Shaping a minibinder against a CheW-like domain

The binder covers a patch of beta strands, with adjoining loops and helical segments, on a CheW-like domain-containing protein from Oceanospirillum. The patch mixes hydrophobic and charged side chains. All structures and binding effects here are model predictions, untested in the laboratory.

The target sequence is: MQHHSWCDQWVSFCLAGEKYAHPVSSIKEVLHFQEPSSVPGATFEVQGILNVRGEVLTVISARRLMNLPEYDLIEASKIISIETCNGVCGIVVDSVEAIVNFEPSNIELPPNYDVDNIIQGTINHGGQLLIVANFLPHCEQVAGQM

The 72-residue starting binder is: SMAEKIHKELVERYGEEYREVFKEVIEIFLENGGKLEAEEVYEINKKLAKEKGLPEIDKVEFAVYVDRLKHN

The predicted pose of the binder on its target:
């Protein structure tokens, strides 16, 4: 009986009062928010860059990327650092909750599923709805342009 | 190795004073065949840090490193 691969592990996080889950497999670390340095000419979702212990992160606002309202009162934001072959991205989220476990096969996929879409589907986990997201493909594109 | 890479990253992030704590925690995890749950590994880390008078580190931050170690 084969259970619990790295595909079964997820970081749960919050954006605009909604709960999300992201695969742990591409996550390098979870950081406290730091104000990034702005980059002229960057796309709307890019907040800037950070230097974290000698490594450069391209910092992306998840709220901007997902067309969610921005709140001035989100002071304890976290950055989910995602490692790609093209570099490291940091995704700014409202909070990071926990590591959760569920089977990918239990995810309810949308009618027009595309593996490269950020929103992958939904899952009912412990009586709560989680929005399943994967930022890796977008991070690969953004890191490759910078 | 992945264990050496993660140990180096943890020390760079949290400080040299944690070097031996993280080394011991990683060794315990590996000696148990990589089968300890992240919560168990965190509790061991917390205990060892406390014995050396060091602050706890964030549970979710640490759990991500454990998952990376378990993955490889």
């Amino acid at each position: 009986m084969q259970h619990h691969s790295w595909c079964d592990q997820w970081v749960s996080f919050c954006l605009a009062g909604e709960k999300y889950a992201h695969p742990v497999s591409s996550i390098k670390e979870v950081l406290h928010f730091q104000e990034p340095s702005s980059v002229p000419g960057a796309t709307f979702e890019v907040q800037g860059i950070l230097n974290v212990r000698g490594e450069v992160l391209t910092v992306i606002s998840a709220r901007r990327l997902m067309n969610l309202p921005e709140y001035d009162l989100i002071e304890a934001s976290k950055i989910i650092s995602i490692e790609t072959c093209n570099g490291v991205c940091g995704i700014v989220v409202d909070s990071v909750e926990a590591i959760v476990n569920f089977e990918p096969s239990n995810i309810e996929l949308p009618p027009n599923y595309d593996v490269d879409n950020i929103i992958q589907g939904t899952i009912n986990h412990g009586g709560q709805l989680l929005i399943v997201a994967n930022f890796l493909p977008h991070c690969e594109q953004v890191a490759g342009q910078m | 190795s992945m264990a050496e890479k993660i140990h180096k990253e943890l020390v760079e992030r949290y400080g040299e004073e944690y070097r031996e704590v993280f080394k011991e925690v990683i060794e315990i995890f590996l000696e148990n065949g990589g089968k300890l749950e992240a919560e168990e590994v965190y509790e061991i880390n917390k205990k060892l840090a406390k014995e050396k008078g060091l602050p706890e580190i964030d549970k979710v931050e640490f759990a991500v490193y454990v998952d990376r170690l378990k993955h490889n």

The binder initially makes contact mainly through its fourth helix, with help from its first. Each trial mutates the working design, the best binder so far, and is compared with it.

Should changing lysine 35 to glutamate and aspartate 67 to leucine make the binder bind worse? No, it is predicted to bind better. Asp67, in the fourth helix, rested against target Val24; leucine also reaches target Gln9 and Ile99, plausibly suiting this largely hydrophobic spot better than a charge. In a loop, Glu35 hydrogen-bonds to target His3, where lysine had no steady partner. Binder Glu61 also gains a salt bridge to target Lys78. Both mutations are kept.

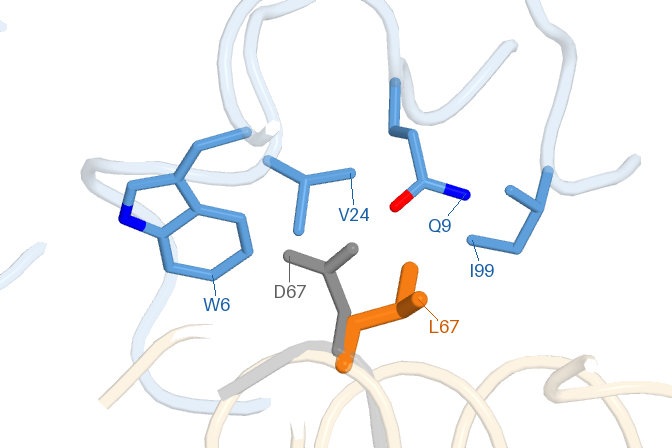
Aspartate 67 to leucine beside target Trp6, Gln9, Val24 and Ile99, with the old side chain gray, the new one orange and target residues blue. The close-ups each come from a single predicted structure, whose polar contacts are dashed; the text counts only contacts that most of the models share.

Does changing alanine 63 to leucine and arginine 68 to glutamine hurt or help? It helps, in the prediction. Leu63 offers target Ile99 more hydrophobic surface than alanine did. Gln68 keeps arginine's hydrogen bond to the backbone of target Lys28, adds one to that of Ile27, and removes a positive charge beside the lysine. Either fourth-helix change could explain the gain, which comes despite Glu35 losing its bond. Both carry forward.

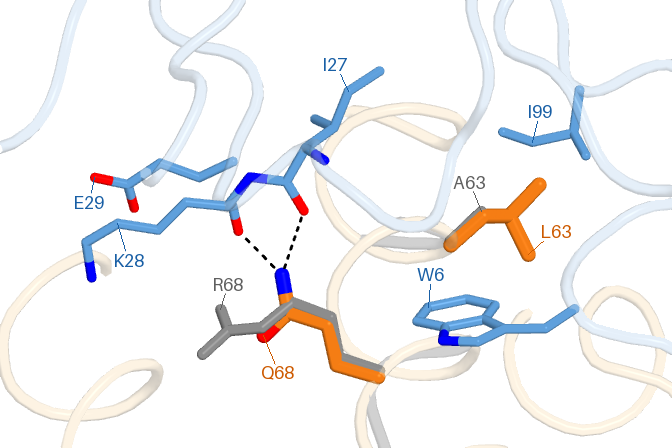
Alanine 63 to leucine and arginine 68 to glutamine, with target Ile27, Lys28 and Ile99.

True or false: would changing glutamate 9 to glutamine and aspartate 58 to asparagine outperform the working design? False, predicted binding is far worse. Position 9, in the first helix, only grazes target Lys28 before and after, as loop position 58 does target Lys78. Losing negative charge near these lysines may matter, but the contacts do not explain the drop.

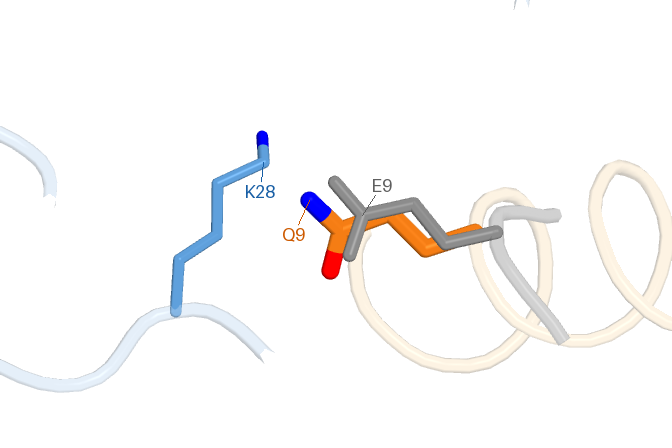
Glutamate 9 to glutamine beside target Lys28.

Should leucine 67 to methionine with lysine 70 to glutamate weaken binding? Yes, the model expects a large loss. Methionine keeps leucine's partners and adds target Trp6, while Glu70, also in the fourth helix, brushes target Met1. However, the binder shifts: Tyr65 loses its hydrogen bond to target Glu29, and Gln68 its bond to the Lys28 backbone. New contacts elsewhere apparently fail to compensate.

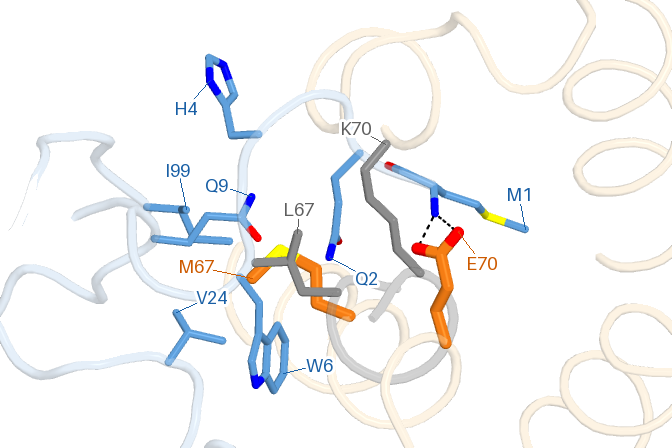
Leucine 67 to methionine and lysine 70 to glutamate, with target Met1, Trp6, Gln9, Val24 and Ile99.

Does glutamate 35 to aspartate with leucine 67 to alanine hurt or help? It hurts predicted binding. Neither acid at 35 has a steady partner. Alanine touches target Trp6 but gives up Gln9, Val24 and Ile99, and binder Gln68 loses its bond to the target's Ile27 backbone. Alanine is probably too small for this spot.

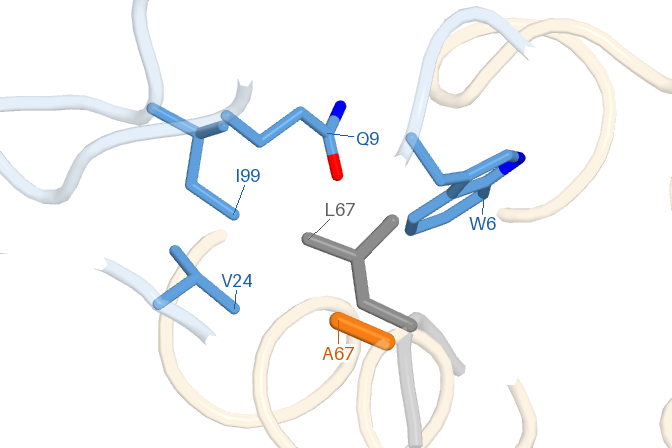
Leucine 67 to alanine, with target Trp6, Gln9, Val24 and Ile99.

Is it true that glutamate 9 to threonine with glutamate 35 to glutamine would beat the working design? Yes, it is predicted to bind better. Thr9 lies lightly against target Glu29 and Arg53 instead of Lys28, and position 35 still has no steady partner. The benefit may be indirect: binder Arg13 now rests on target Leu31 rather than Arg53, and binder Asp58 forms a salt bridge with target Lys78. Both mutations join the working design.

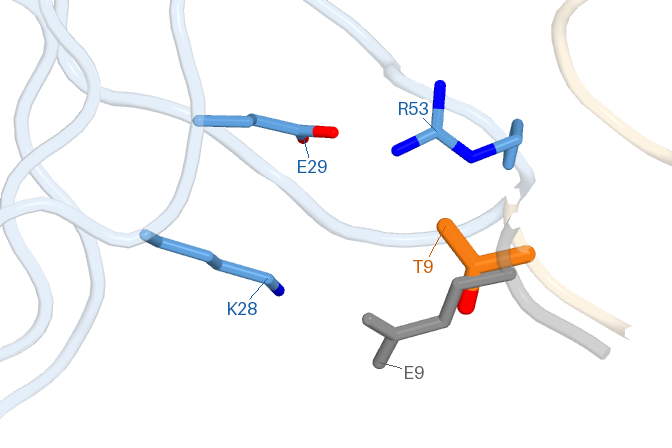
Glutamate 9 to threonine, with target Lys28, Glu29 and Arg53.

Should threonine 9 to glutamate with arginine 13 to histidine bind worse? Yes, the prediction is worse. Glu9 makes a salt bridge with target Lys28, and binder Glu12 gains one with target Arg53. But Arg13, in the first helix, hydrogen-bonded to the backbone of target Val30 and leaned on Leu31, and the shorter histidine only skims them. That reach may be worth more than the added charge pairs.

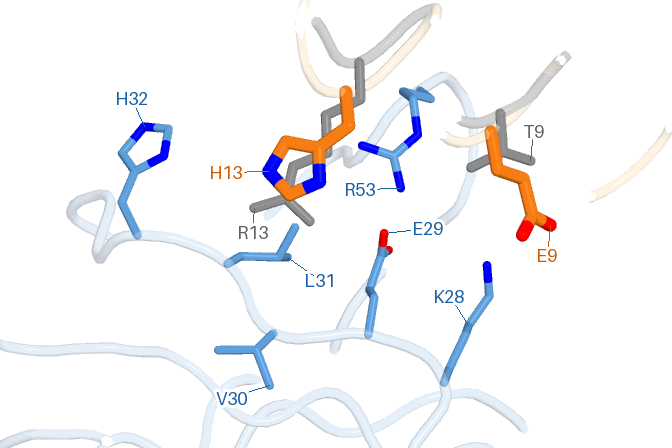
Threonine 9 to glutamate and arginine 13 to histidine, with target Lys28, Val30, Leu31 and Arg53.

Does arginine 13 to tyrosine with aspartate 58 to glutamate hurt or help? It hurts greatly, according to the model. Tyrosine keeps the contact with target Leu31 but trades the Val30 backbone bond for bonds to His32. Glu58 also turns to His32, leaving the salt bridge with target Lys78. Binder His71 loses its bond to the target's His4 backbone too. The new hydrogen bonds seem poor substitutes.

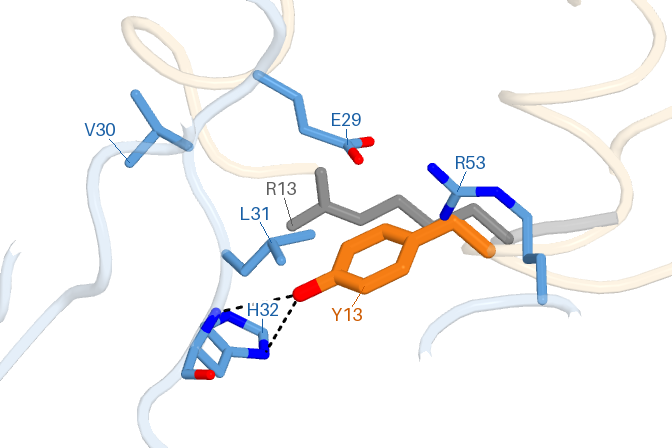
Arginine 13 to tyrosine, with target Val30, Leu31 and His32.

True or false: would glutamate 37 to proline with glutamate 61 to aspartate outperform the working design? False, it is expected to bind far worse. Glu37, in a loop, lies against target His4 and hydrogen-bonds to it; proline loses that contact and may constrain the loop. Asp61, in the fourth helix, retains glutamate's contacts with target Val30 and Lys78. The visible loss is at 37, though the shorter acid at 61 may contribute.

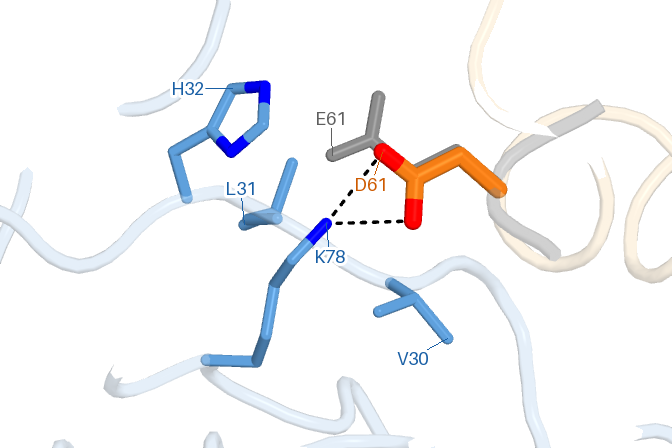
Glutamate 61 to aspartate, with target Val30 and Lys78.

Should aspartate 58 to glutamate with leucine 67 to isoleucine weaken binding? Yes, modelled binding is worse. Glu58 retains the salt bridge to target Lys78 and adds contact with His32. Isoleucine retains leucine's partners and adds target Trp6. These contacts do not explain the loss, although isoleucine, branched close to the backbone, generally suits a helix less well.

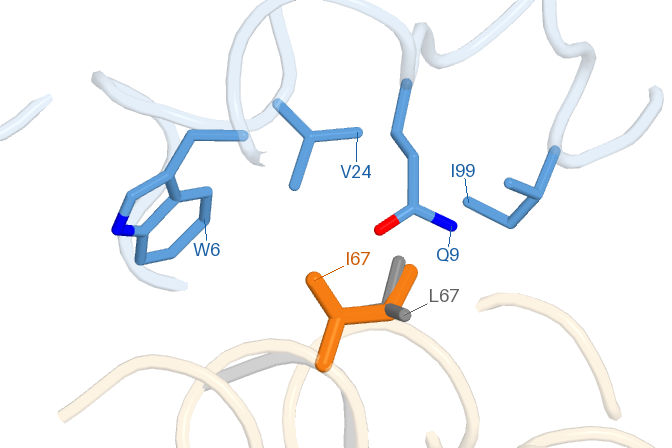
Leucine 67 to isoleucine, with target Trp6, Gln9, Val24 and Ile99.

Does glutamate 37 to isoleucine with lysine 70 to methionine hurt or help? It hurts predicted binding badly. The model cannot place this variant reliably, so its contacts are unknown. Isoleucine's side chain cannot reproduce Glu37's hydrogen bond to target His4, which Lys70 only brushed. Removing both charges may also disturb the binder itself.

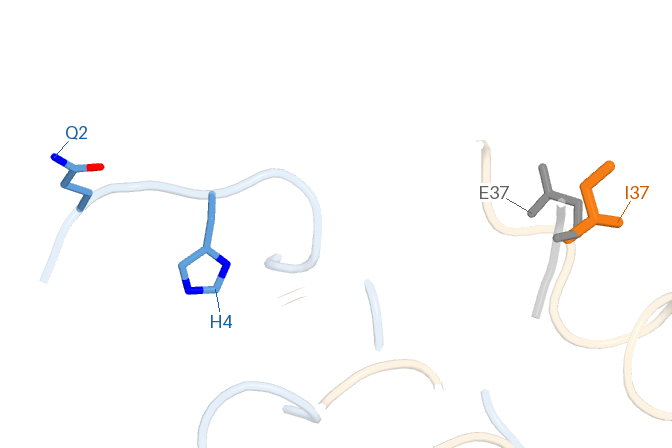
Glutamate 37 to isoleucine, with target Gln2 and His4.

Is it true that glutamate 37 to leucine with valine 64 to lysine would beat the working design? No, predicted binding is far worse, and the binder's placement is uncertain. Leucine cannot supply the bond to target His4 either. Val64, in the fourth helix, sits lightly among target Val11, Ile99 and the stretch from Ile27 to Val30. A long, charged lysine would probably crowd this mostly hydrophobic space.

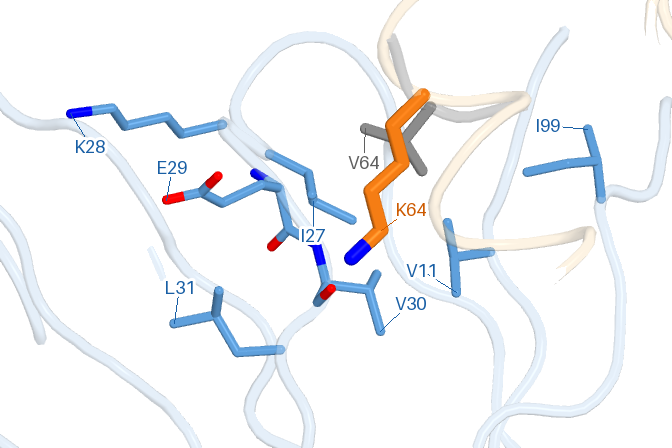
Valine 64 to lysine, laid onto the earlier design's pose, with target Val11, Ile27, Val30 and Ile99.

Should glutamate 61 to arginine with tyrosine 65 to arginine bind worse? Yes, far worse in the prediction, with no dependable arrangement of the complex. Arginine at 61 would replace the salt bridge to target Lys78 with likely repulsion. Arginine at 65 might pair with target Glu29, but it removes the ring that lay against that residue and hydrogen-bonded to it.

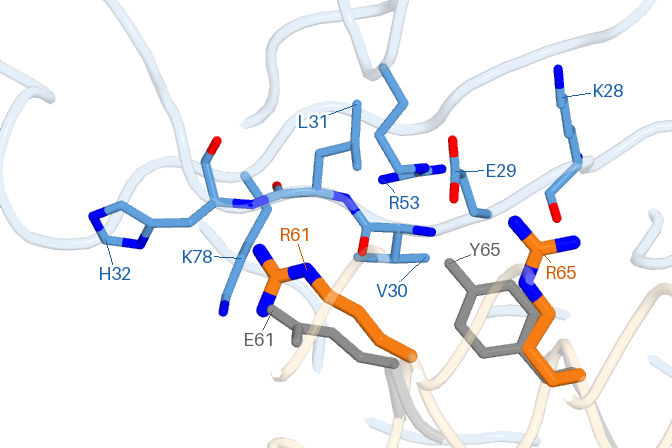
Glutamate 61 to arginine and tyrosine 65 to arginine, laid onto the earlier design's pose, with target Glu29, Val30 and Lys78.

Does leucine 67 to glycine with glutamine 68 to valine hurt or help? The model expects it to hurt greatly and cannot settle where the binder sits. Glycine has no side chain to cover target Val24 and Ile99, and tends to loosen helices. Valine cannot replace glutamine's hydrogen bonds to the target backbone at Ile27 and Lys28.

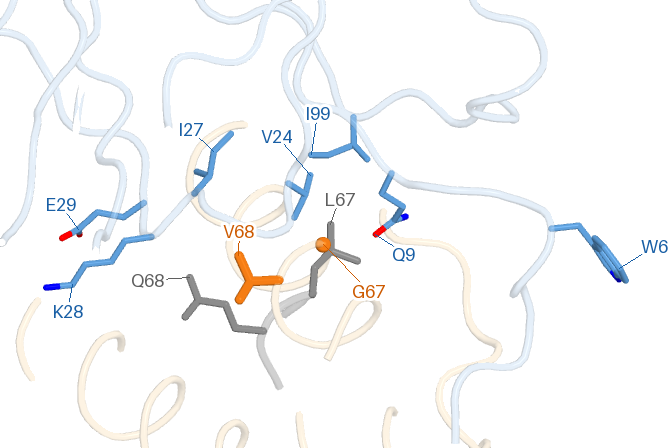
Leucine 67 to glycine and glutamine 68 to valine, with target Val24, Ile27, Lys28 and Ile99.

True or false: would leucine 67 to valine with glutamine 68 to lysine outperform the working design? False, computed binding is far worse. Valine gains target Trp6 but falls short of Ile99. Lys68 keeps the bond to the target's Ile27 backbone, loses that to Lys28, and puts a positive charge against that lysine, which is probably unfavorable. Binder Val60 also loses contact with target Ala98.

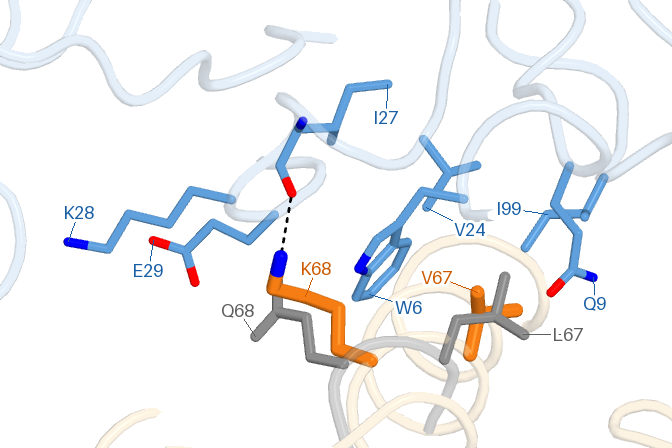
Leucine 67 to valine and glutamine 68 to lysine, with target Trp6, Val24, Ile27, Lys28 and Ile99.

Should isoleucine 26 to leucine with glutamate 37 to aspartate weaken binding? Yes, it is predicted to. Position 26, in the second helix, has no steady target contact either way. Asp37 keeps the charge but loses target His4, suggesting that length matters, though an effect of Leu26 on the fold cannot be excluded.

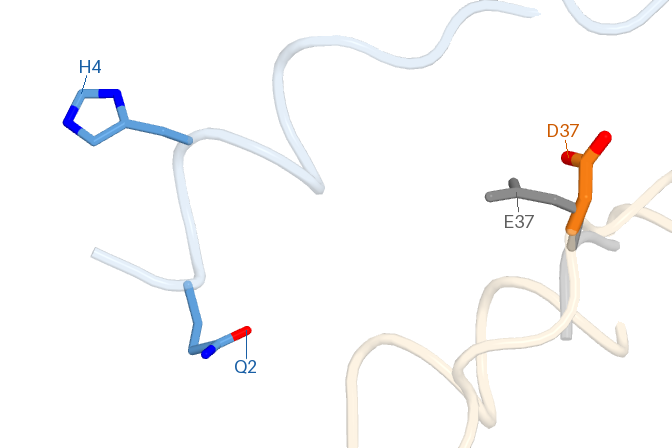
Glutamate 37 to aspartate, with target Gln2 and His4.

The best design overall carries Thr9, Gln35, Leu63, Leu67 and Gln68. It is predicted to bind far better than the start, with a confidently modelled interface.

Its sequence is: SMAEKIHKTLVERYGEEYREVFKEVIEIFLENGGQLEAEEVYEINKKLAKEKGLPEIDKVEFLVYVLQLKHN

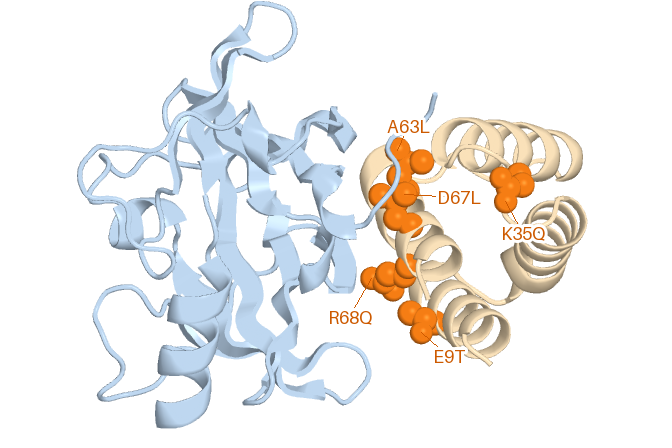
The final complex, with the target pale blue, the binder pale orange and side chains that differ from the start as orange spheres.

Because mutations came in pairs, preferences at single positions are inferences. The predictions favor a fourth helix with a hydrophobic face: Val60 on target Val96 and Ala98, Leu63 on Ile99, a compact Val64, and Leu67 across Gln9, Val24 and Ile99. Polar partners surround it: binder Gln68 for the target backbone at Ile27 and Lys28, Tyr65 for Glu29, Asp58 and Glu61 for Lys78, and His71 for the region around Trp6. Farther out, they favor long side chains, with binder Arg13 reaching the target's Val30 backbone and Glu37 reaching His4.

The predictions argue against positive charge at binder positions 61, 64 and 68, against shrinking or reshaping Leu67, and against replacing Arg13 or Glu37. Extra contacts alone do not ensure better predicted binding.